The surface that the binder covered on its target, a surface antigen domain-containing protein from Methyloceanibacter sp., consisted of an exposed β-strand and a neighboring helix bearing both hydrophobic and acidic side chains. The binder was a 77-residue miniprotein. All structures here were computer models, and all binding outcomes were predictions drawn from them rather than measurements.

Target sequence: MAAASEGQQLGLSELKARLDQSDRVAAVQALDLALSELGDGVTLVWQRPERGLVGRIKPVSAFRDDKSRVCRHVVYSLALGAYQRQIEGVACREPNGSWSLG

Starting binder: MKILKNRGLAVELPDGDIVSFEAIFVEEKDGKVYVDVVTNNPEKARKHKSLFARIIRRLLKGKDVVIDEIISEEDLQ

Structure prediction before any mutation:
Amino acid sequence: MAAASEGQQLGLSELKARLDQSDRVAAVQALDLALSELGDGVTLVWQRPERGLVGRIKPVSAFRDDKSRVCRHVVYSLALGAYQRQIEGVACREPNGSWSLG
Amino acid sequence: MKILKNRGLAVELPDGDIVSFEAIFVEEKDGKVYVDVVTNNPEKARKHKSLFARIIRRLLKGKDVVIDEIISEEDLQ
């Protein structure tokens, strides 16, 4: 039995091809919620059960970059059926209130 | 009055507990939106009530949110 980090991983383009517009809206909303409202170490879980879609977003630290933007390290995963992709990255808050993955 | 649902959201706390929540609209009065919260874990939802209120506020585009009742999913059979 494989560990979660060893789950089946497919290319990002295959996963995107299976997402509809409402999935993408939900994902963007979930990312905004997690980065804006959750403390480090708290995971937002969001899912579309009718789609078999589960996303997990965990902010893990915060810092300011060279432009004094507030930035957060984030672990984000998306699972669709048997397929899973996990990304570790940095998101920074723009002046307009949005988050830009960097 | 409308029933407001934020289906499919949960928070996993650092201790590993997963707390689901669904907001049900009760009323909007004097610029505040009153909701009930249905959850799998009422104890943790009450302990972290301010977090869930902030999340629901953001879902409602910044409207001030008051959580009236916290209701166990088990009680809604």

Binder Gly8, Ala10 and Glu12, in and just before the first strand, made backbone hydrogen bonds to target Gln47, Val45 and Thr43, respectively. Binder Leu9 lay against target Trp46. From the binder's first helix, Ile55 and Leu59 covered target Leu33, while Arg54 and Arg58 reached toward the acidic residues. Each mutant was built on and compared with the template, meaning the best binder so far.

Basically, Glu12→Val with Arg58→Met pushed predicted binding far downward. Glu12 had formed a salt bridge with target Arg56, and Arg58 had formed others with target Asp32 and Glu37. Neither replacement could pair with a charge, but the mutant could not be placed reliably on the target, so the blame could not be divided.

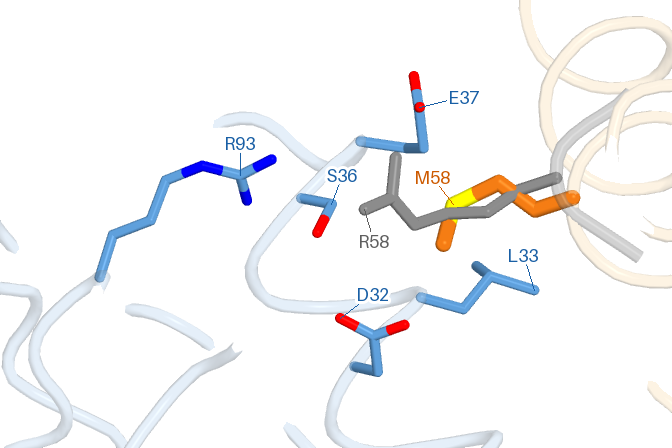
Arg58→Met near target Asp32, Leu33, Ser36 and Glu37, with the old side chain in gray, the new one in orange and target residues in blue. Here and below, any dashes link polar atoms that lie close in one sampled model; a bond that most other predictions lack is treated as absent in the text.

With Gly8→Ala, Glu12→Asp and Arg54→Lys, the modeled grip on the target was much looser than before. The backbone bonds at positions 8 and 12 survived, but the shorter Asp12 no longer reached target Arg56. Arg54 had bound both the carboxylate and the backbone of target Glu37, whereas Lys54 only grazed that residue. Keeping a charge evidently did not guarantee keeping its interactions.

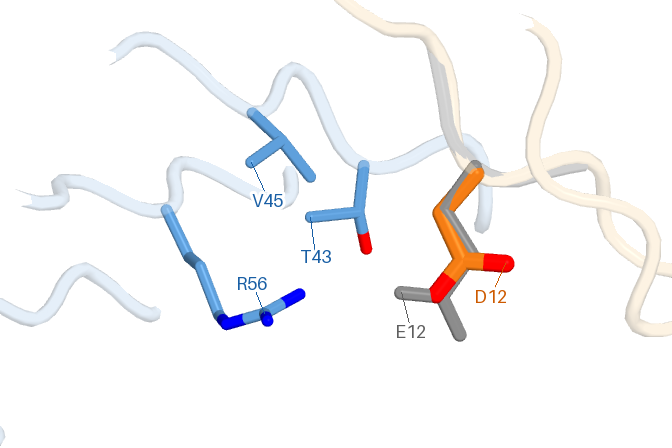
Glu12→Asp beside target Thr43, Val45 and Arg56.

Introducing Leu9→Met, Glu12→Arg and Arg54→Leu sharply lowered the predicted affinity. Met9 only brushed target Trp46, and Leu54 had no means of bonding to target Glu37. Arg12 kept its backbone bond but put a positive charge near target Arg56, which may have added repulsion.

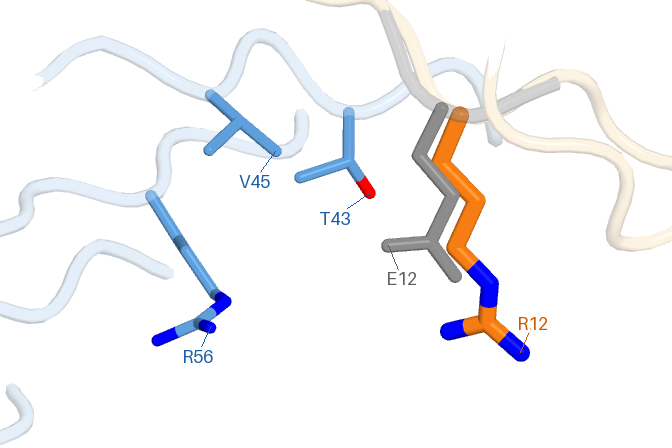
Glu12→Arg beside target Thr43, Val45 and Arg56.

Introducing Gly8→Gln, Ala10→Trp and Leu51→Tyr decreased the computed affinity. Trp10 added side-chain contact with target Val45, but Gln8 lost the backbone bond to target Gln47, and binder Leu9 left target Trp46. Tyr51, in the helix, was as marginal as the leucine had been. The new bulk seemingly came at the cost of fit along the strand.

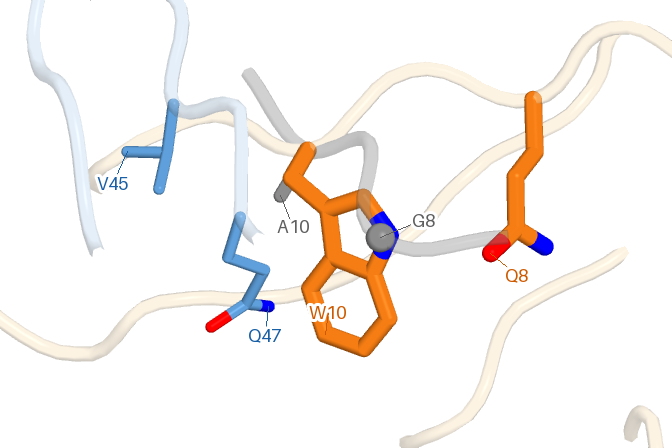
Ala10→Trp and Gly8→Gln with target Val45 and Gln47.

For the mutant carrying Ala10→Pro, Arg54→Phe and Leu59→His, predicted binding deteriorated severely. No dependable arrangement of the complex emerged, leaving only chemical reasoning. Proline lacks the backbone NH used in strand pairing, and phenylalanine cannot form a salt bridge with target Glu37. Histidine also made a more polar neighbor for target Leu33.

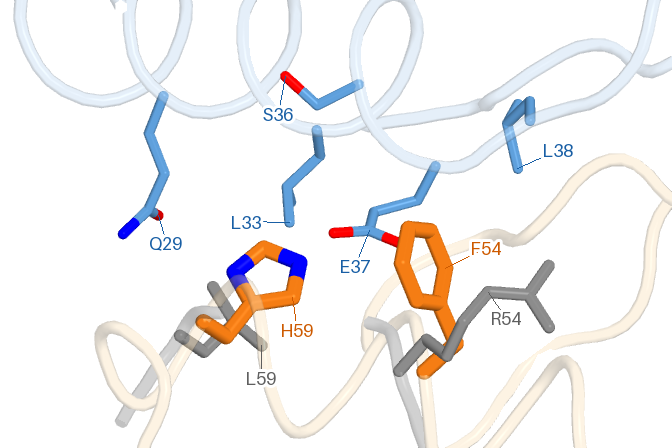
Leu59→His and Arg54→Phe, laid onto the earlier design's pose, near target Gln29, Leu33 and Glu37.

When Ala10→Asp and Arg54→Lys were introduced into the template, modeled binding was greatly weakened. Asp10 kept its backbone bond and gained a hydrogen bond to target Gln47. Lys54, however, rested against target Glu37 without bonding to it, and binder Leu59 lost target Leu33. Lysine again seemed a poor substitute for arginine, whose broad guanidinium group can donate hydrogen bonds in several directions.

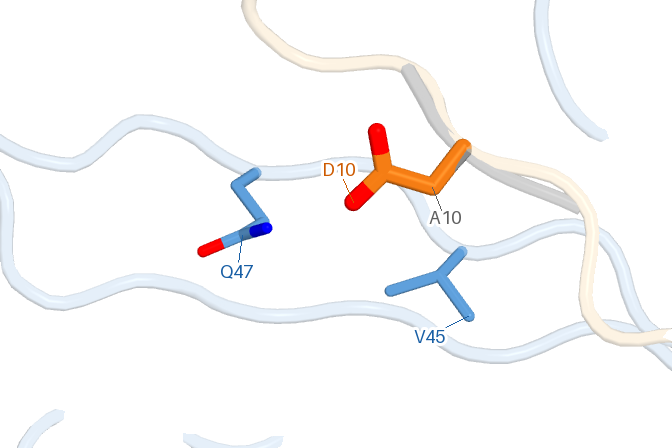
Ala10→Asp with target Val45 and Gln47.

Glu12→Thr, Arg54→His and Arg58→Lys together drove predicted binding steeply downward. All three original side chains had formed salt bridges, to target Arg56, Glu37 or Asp32. The mutant's position on the target was too uncertain to show what the replacements did.

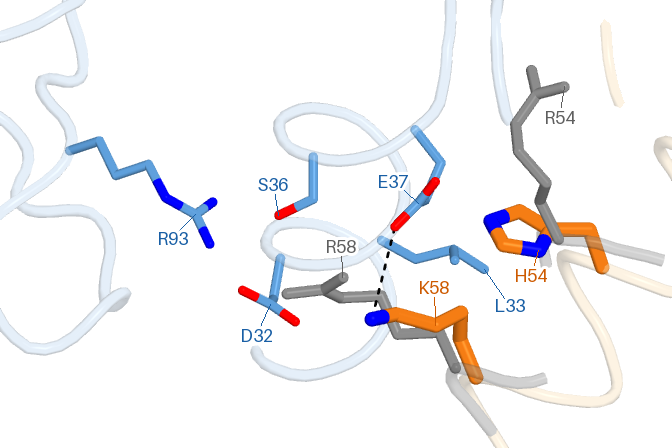
Arg58→Lys and Arg54→His near target Asp32, Ser36 and Glu37.

The Leu9→His, Ala10→Phe and Glu12→Ile mutant had a looser predicted grip than the template. His9 still met target Trp46, Phe10 leaned on target Val45, and Ile12 traded its salt bridge for contact with target Thr43 and Val45. Binder Gly8, meanwhile, lost its backbone-to-backbone pairing with target Gln47, though a hydrogen bond remained. As with tryptophan, a large ring at position 10 may have disturbed the end of the strand.

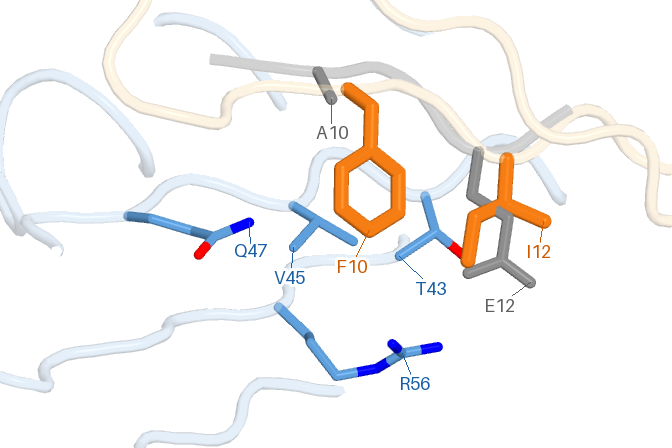
Glu12→Ile and Ala10→Phe along target Thr43, Val45, Gln47 and Arg56.

Introducing Gly8→Asn, Ile56→Val and Arg58→His raised the predicted affinity. Asn8 preserved the backbone bond to target Gln47, and helix position 56 had no lasting target contact before or after. Arg58 had formed salt bridges but also sat near the like charge of target Arg93. His58 hydrogen-bonded to target Asp32 and Glu37 and nestled against target Leu33. A compact, largely neutral ring plausibly satisfied the acids without that repulsion, although no mutant tested it alone. Binder Leu59 lost its hold on target Leu33, yet this mutant became the template.

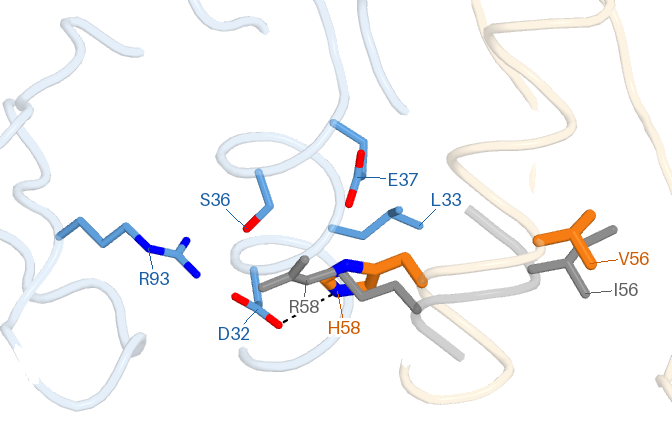
Arg58→His and Ile56→Val, shown with target Asp32, Leu33, Glu37 and Arg93.

Introducing Arg54→His and His58→Lys into the new template greatly decreased its computed affinity, and no trustworthy complex was obtained. Both original residues had bonded to target Glu37. The mutant still offered a histidine and a positive side chain, so the loss suggested that their placement mattered.

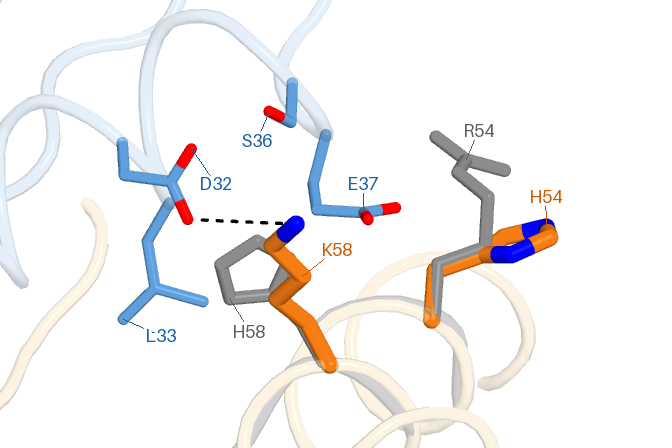
His58→Lys and Arg54→His near target Asp32, Leu33, Ser36 and Glu37.

For the Asn8→Ser, Leu9→Ile and Arg54→Tyr mutant, binding probably deteriorated, according to the prediction. Ser8 kept the backbone bond. Leu9 had rested on target Leu44 and Trp46, but the β-branched Ile9 made only glancing contacts, none with Trp46. Tyr54 gave up the bonds to target Glu37, so either the strand or the helix could have accounted for the loss.

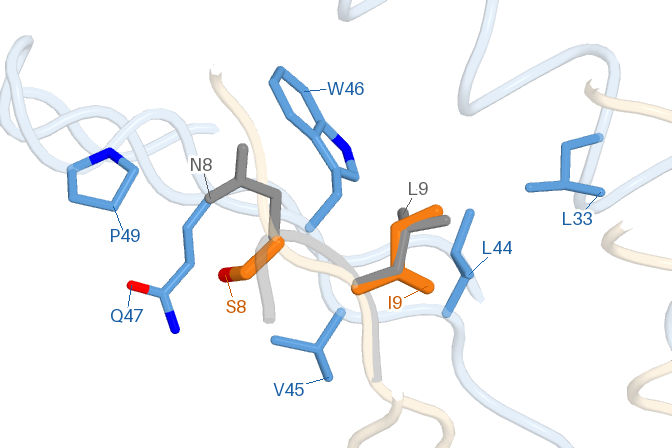
Asn8→Ser and Leu9→Ile near target Leu44, Trp46 and Gln47.

When Leu13→Phe and Lys61→Gly were introduced, predicted binding was improved. Strand residue Leu13 had skimmed target Gly41, and Phe13 merely skimmed target Val42, while loop position 61 stayed off the interface. Binder Pro14 gained contact with target Gly41, hinting at a subtle repositioning, but the contacts explained little else. Both mutations were carried forward.

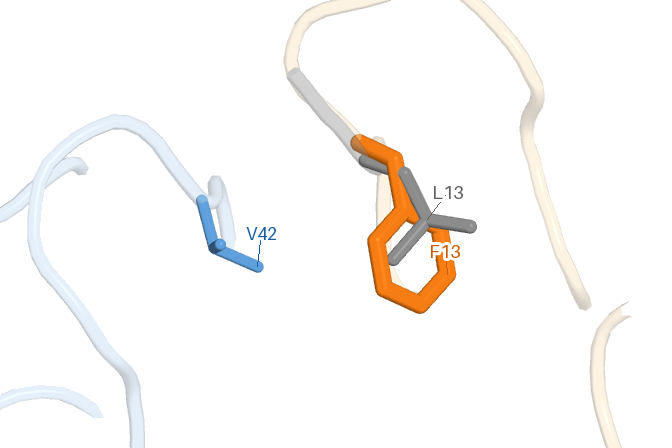
Leu13→Phe beside target Val42.

Basically, Lys2→Arg, Ile3→Arg, Val37→Leu and Ser72→Thr pushed predicted binding upward. Binder position 37 lay in the third strand and the others in loops, and none consistently touched the target before or after. The contacts therefore offered no explanation. All four mutations joined the template.

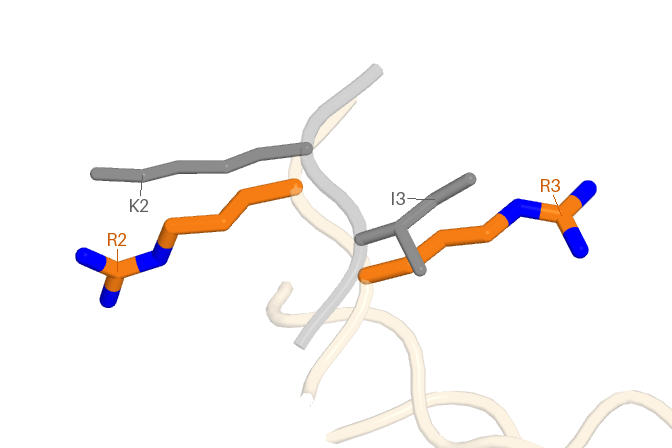
Lys2→Arg and Ile3→Arg, with no target residue close enough to be drawn.

With Leu9→Gln and Leu59→Tyr, the modeled grip was looser than before. Gln9 still lay against target Trp46, but brought a polar amide to a hydrophobic spot. Tyr59 lost leucine's faint contact with target Leu33. Binder Ile55 also lost target Leu38, and binder Arg57 lost a salt bridge it had by then formed with target Glu37, suggesting that the helix had shifted.

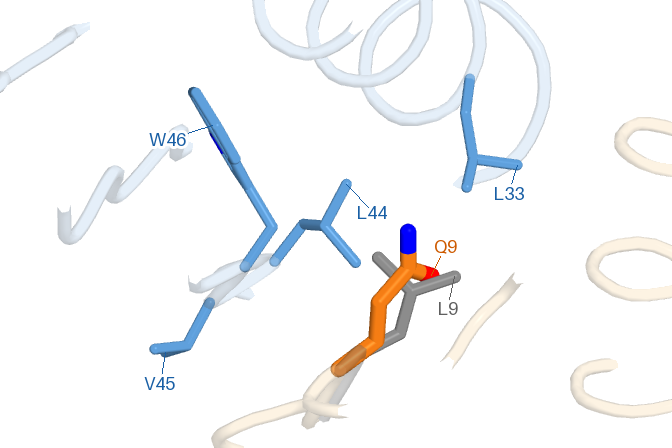
Leu9→Gln among target Leu33, Leu44, Val45 and Trp46.

Introducing Leu9→Met and Arg57→Ala kept the predicted affinity about the same. Met9 reached target Leu33 as well as Trp46, and binder Leu59 regained target Leu33, while Ala57 gave up the salt bridge to target Glu37. Either that bridge mattered little or the added packing offset its loss. The template was retained.

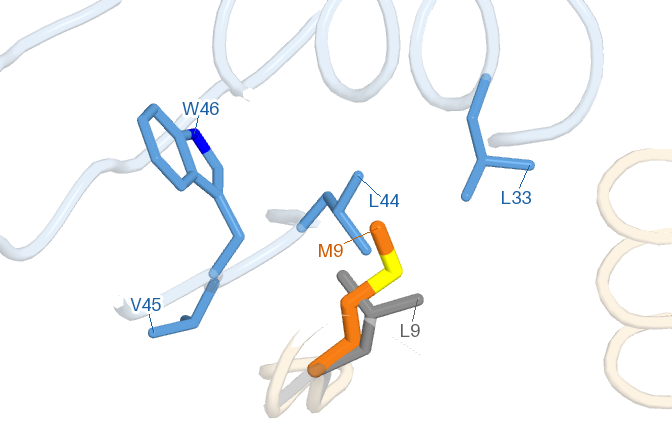
Leu9→Met among target Leu33, Leu44, Val45 and Trp46.

Introducing Glu12→Leu and Leu59→Ile left the computed affinity essentially unchanged. Leu12 kept the backbone bond and lay against target Thr43, without the salt bridge to target Arg56. Ile59 lost an already faint contact with target Leu33. The bridge thus appeared dispensable in this template, a caution against blaming position 12 alone for earlier losses. Neither mutation was kept.

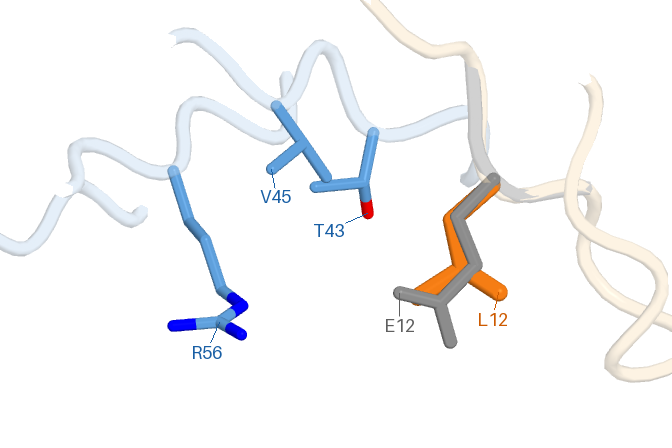
Glu12→Leu beside target Thr43, Val45 and Arg56.

The best design carried Lys2→Arg, Ile3→Arg, Gly8→Asn, Leu13→Phe, Val37→Leu, Ile56→Val, Arg58→His, Lys61→Gly and Ser72→Thr. It was predicted to bind far better than the starting binder, with a confidently modeled interface.

Final binder: MRRLKNRNLAVEFPDGDIVSFEAIFVEEKDGKVYVDLVTNNPEKARKHKSLFARIVRHLLGGKDVVIDEIITEEDLQ

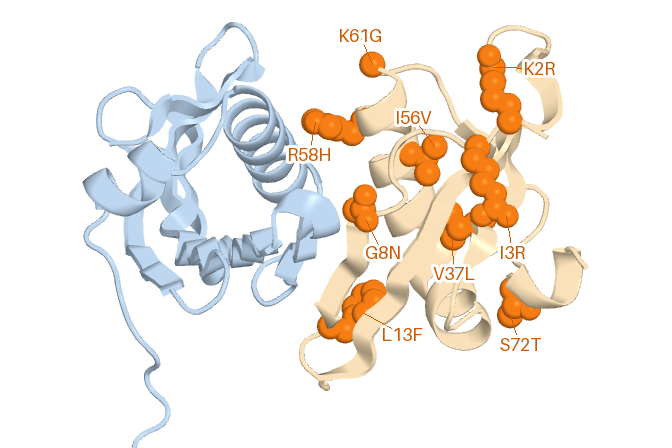
The whole final complex, with the target in pale blue, the binder in pale orange and side chains that differ from the start as orange spheres.

Along the target's strand, the predictions favored intact backbone pairing from binder positions 8, 10 and 12 to target Gln47, Val45 and Thr43. They favored asparagine at 8, which ultimately also touched target Pro49, a flexible hydrophobe such as leucine or methionine at 9 against target Trp46, and a small alanine at 10. Position 12 accepted glutamate or leucine.

Against the target's helix, they favored binder Arg54 bonded to target Glu37, Ile55 covering target Leu33 and Leu38, and His58 reaching target Asp32. Every mutant that replaced Arg54 was predicted to bind worse, although each carried other mutations too. With the same caveat, the choices to avoid were aromatic rings, proline or aspartate at 10, polar or β-branched residues at 9, and lysine or methionine at 58.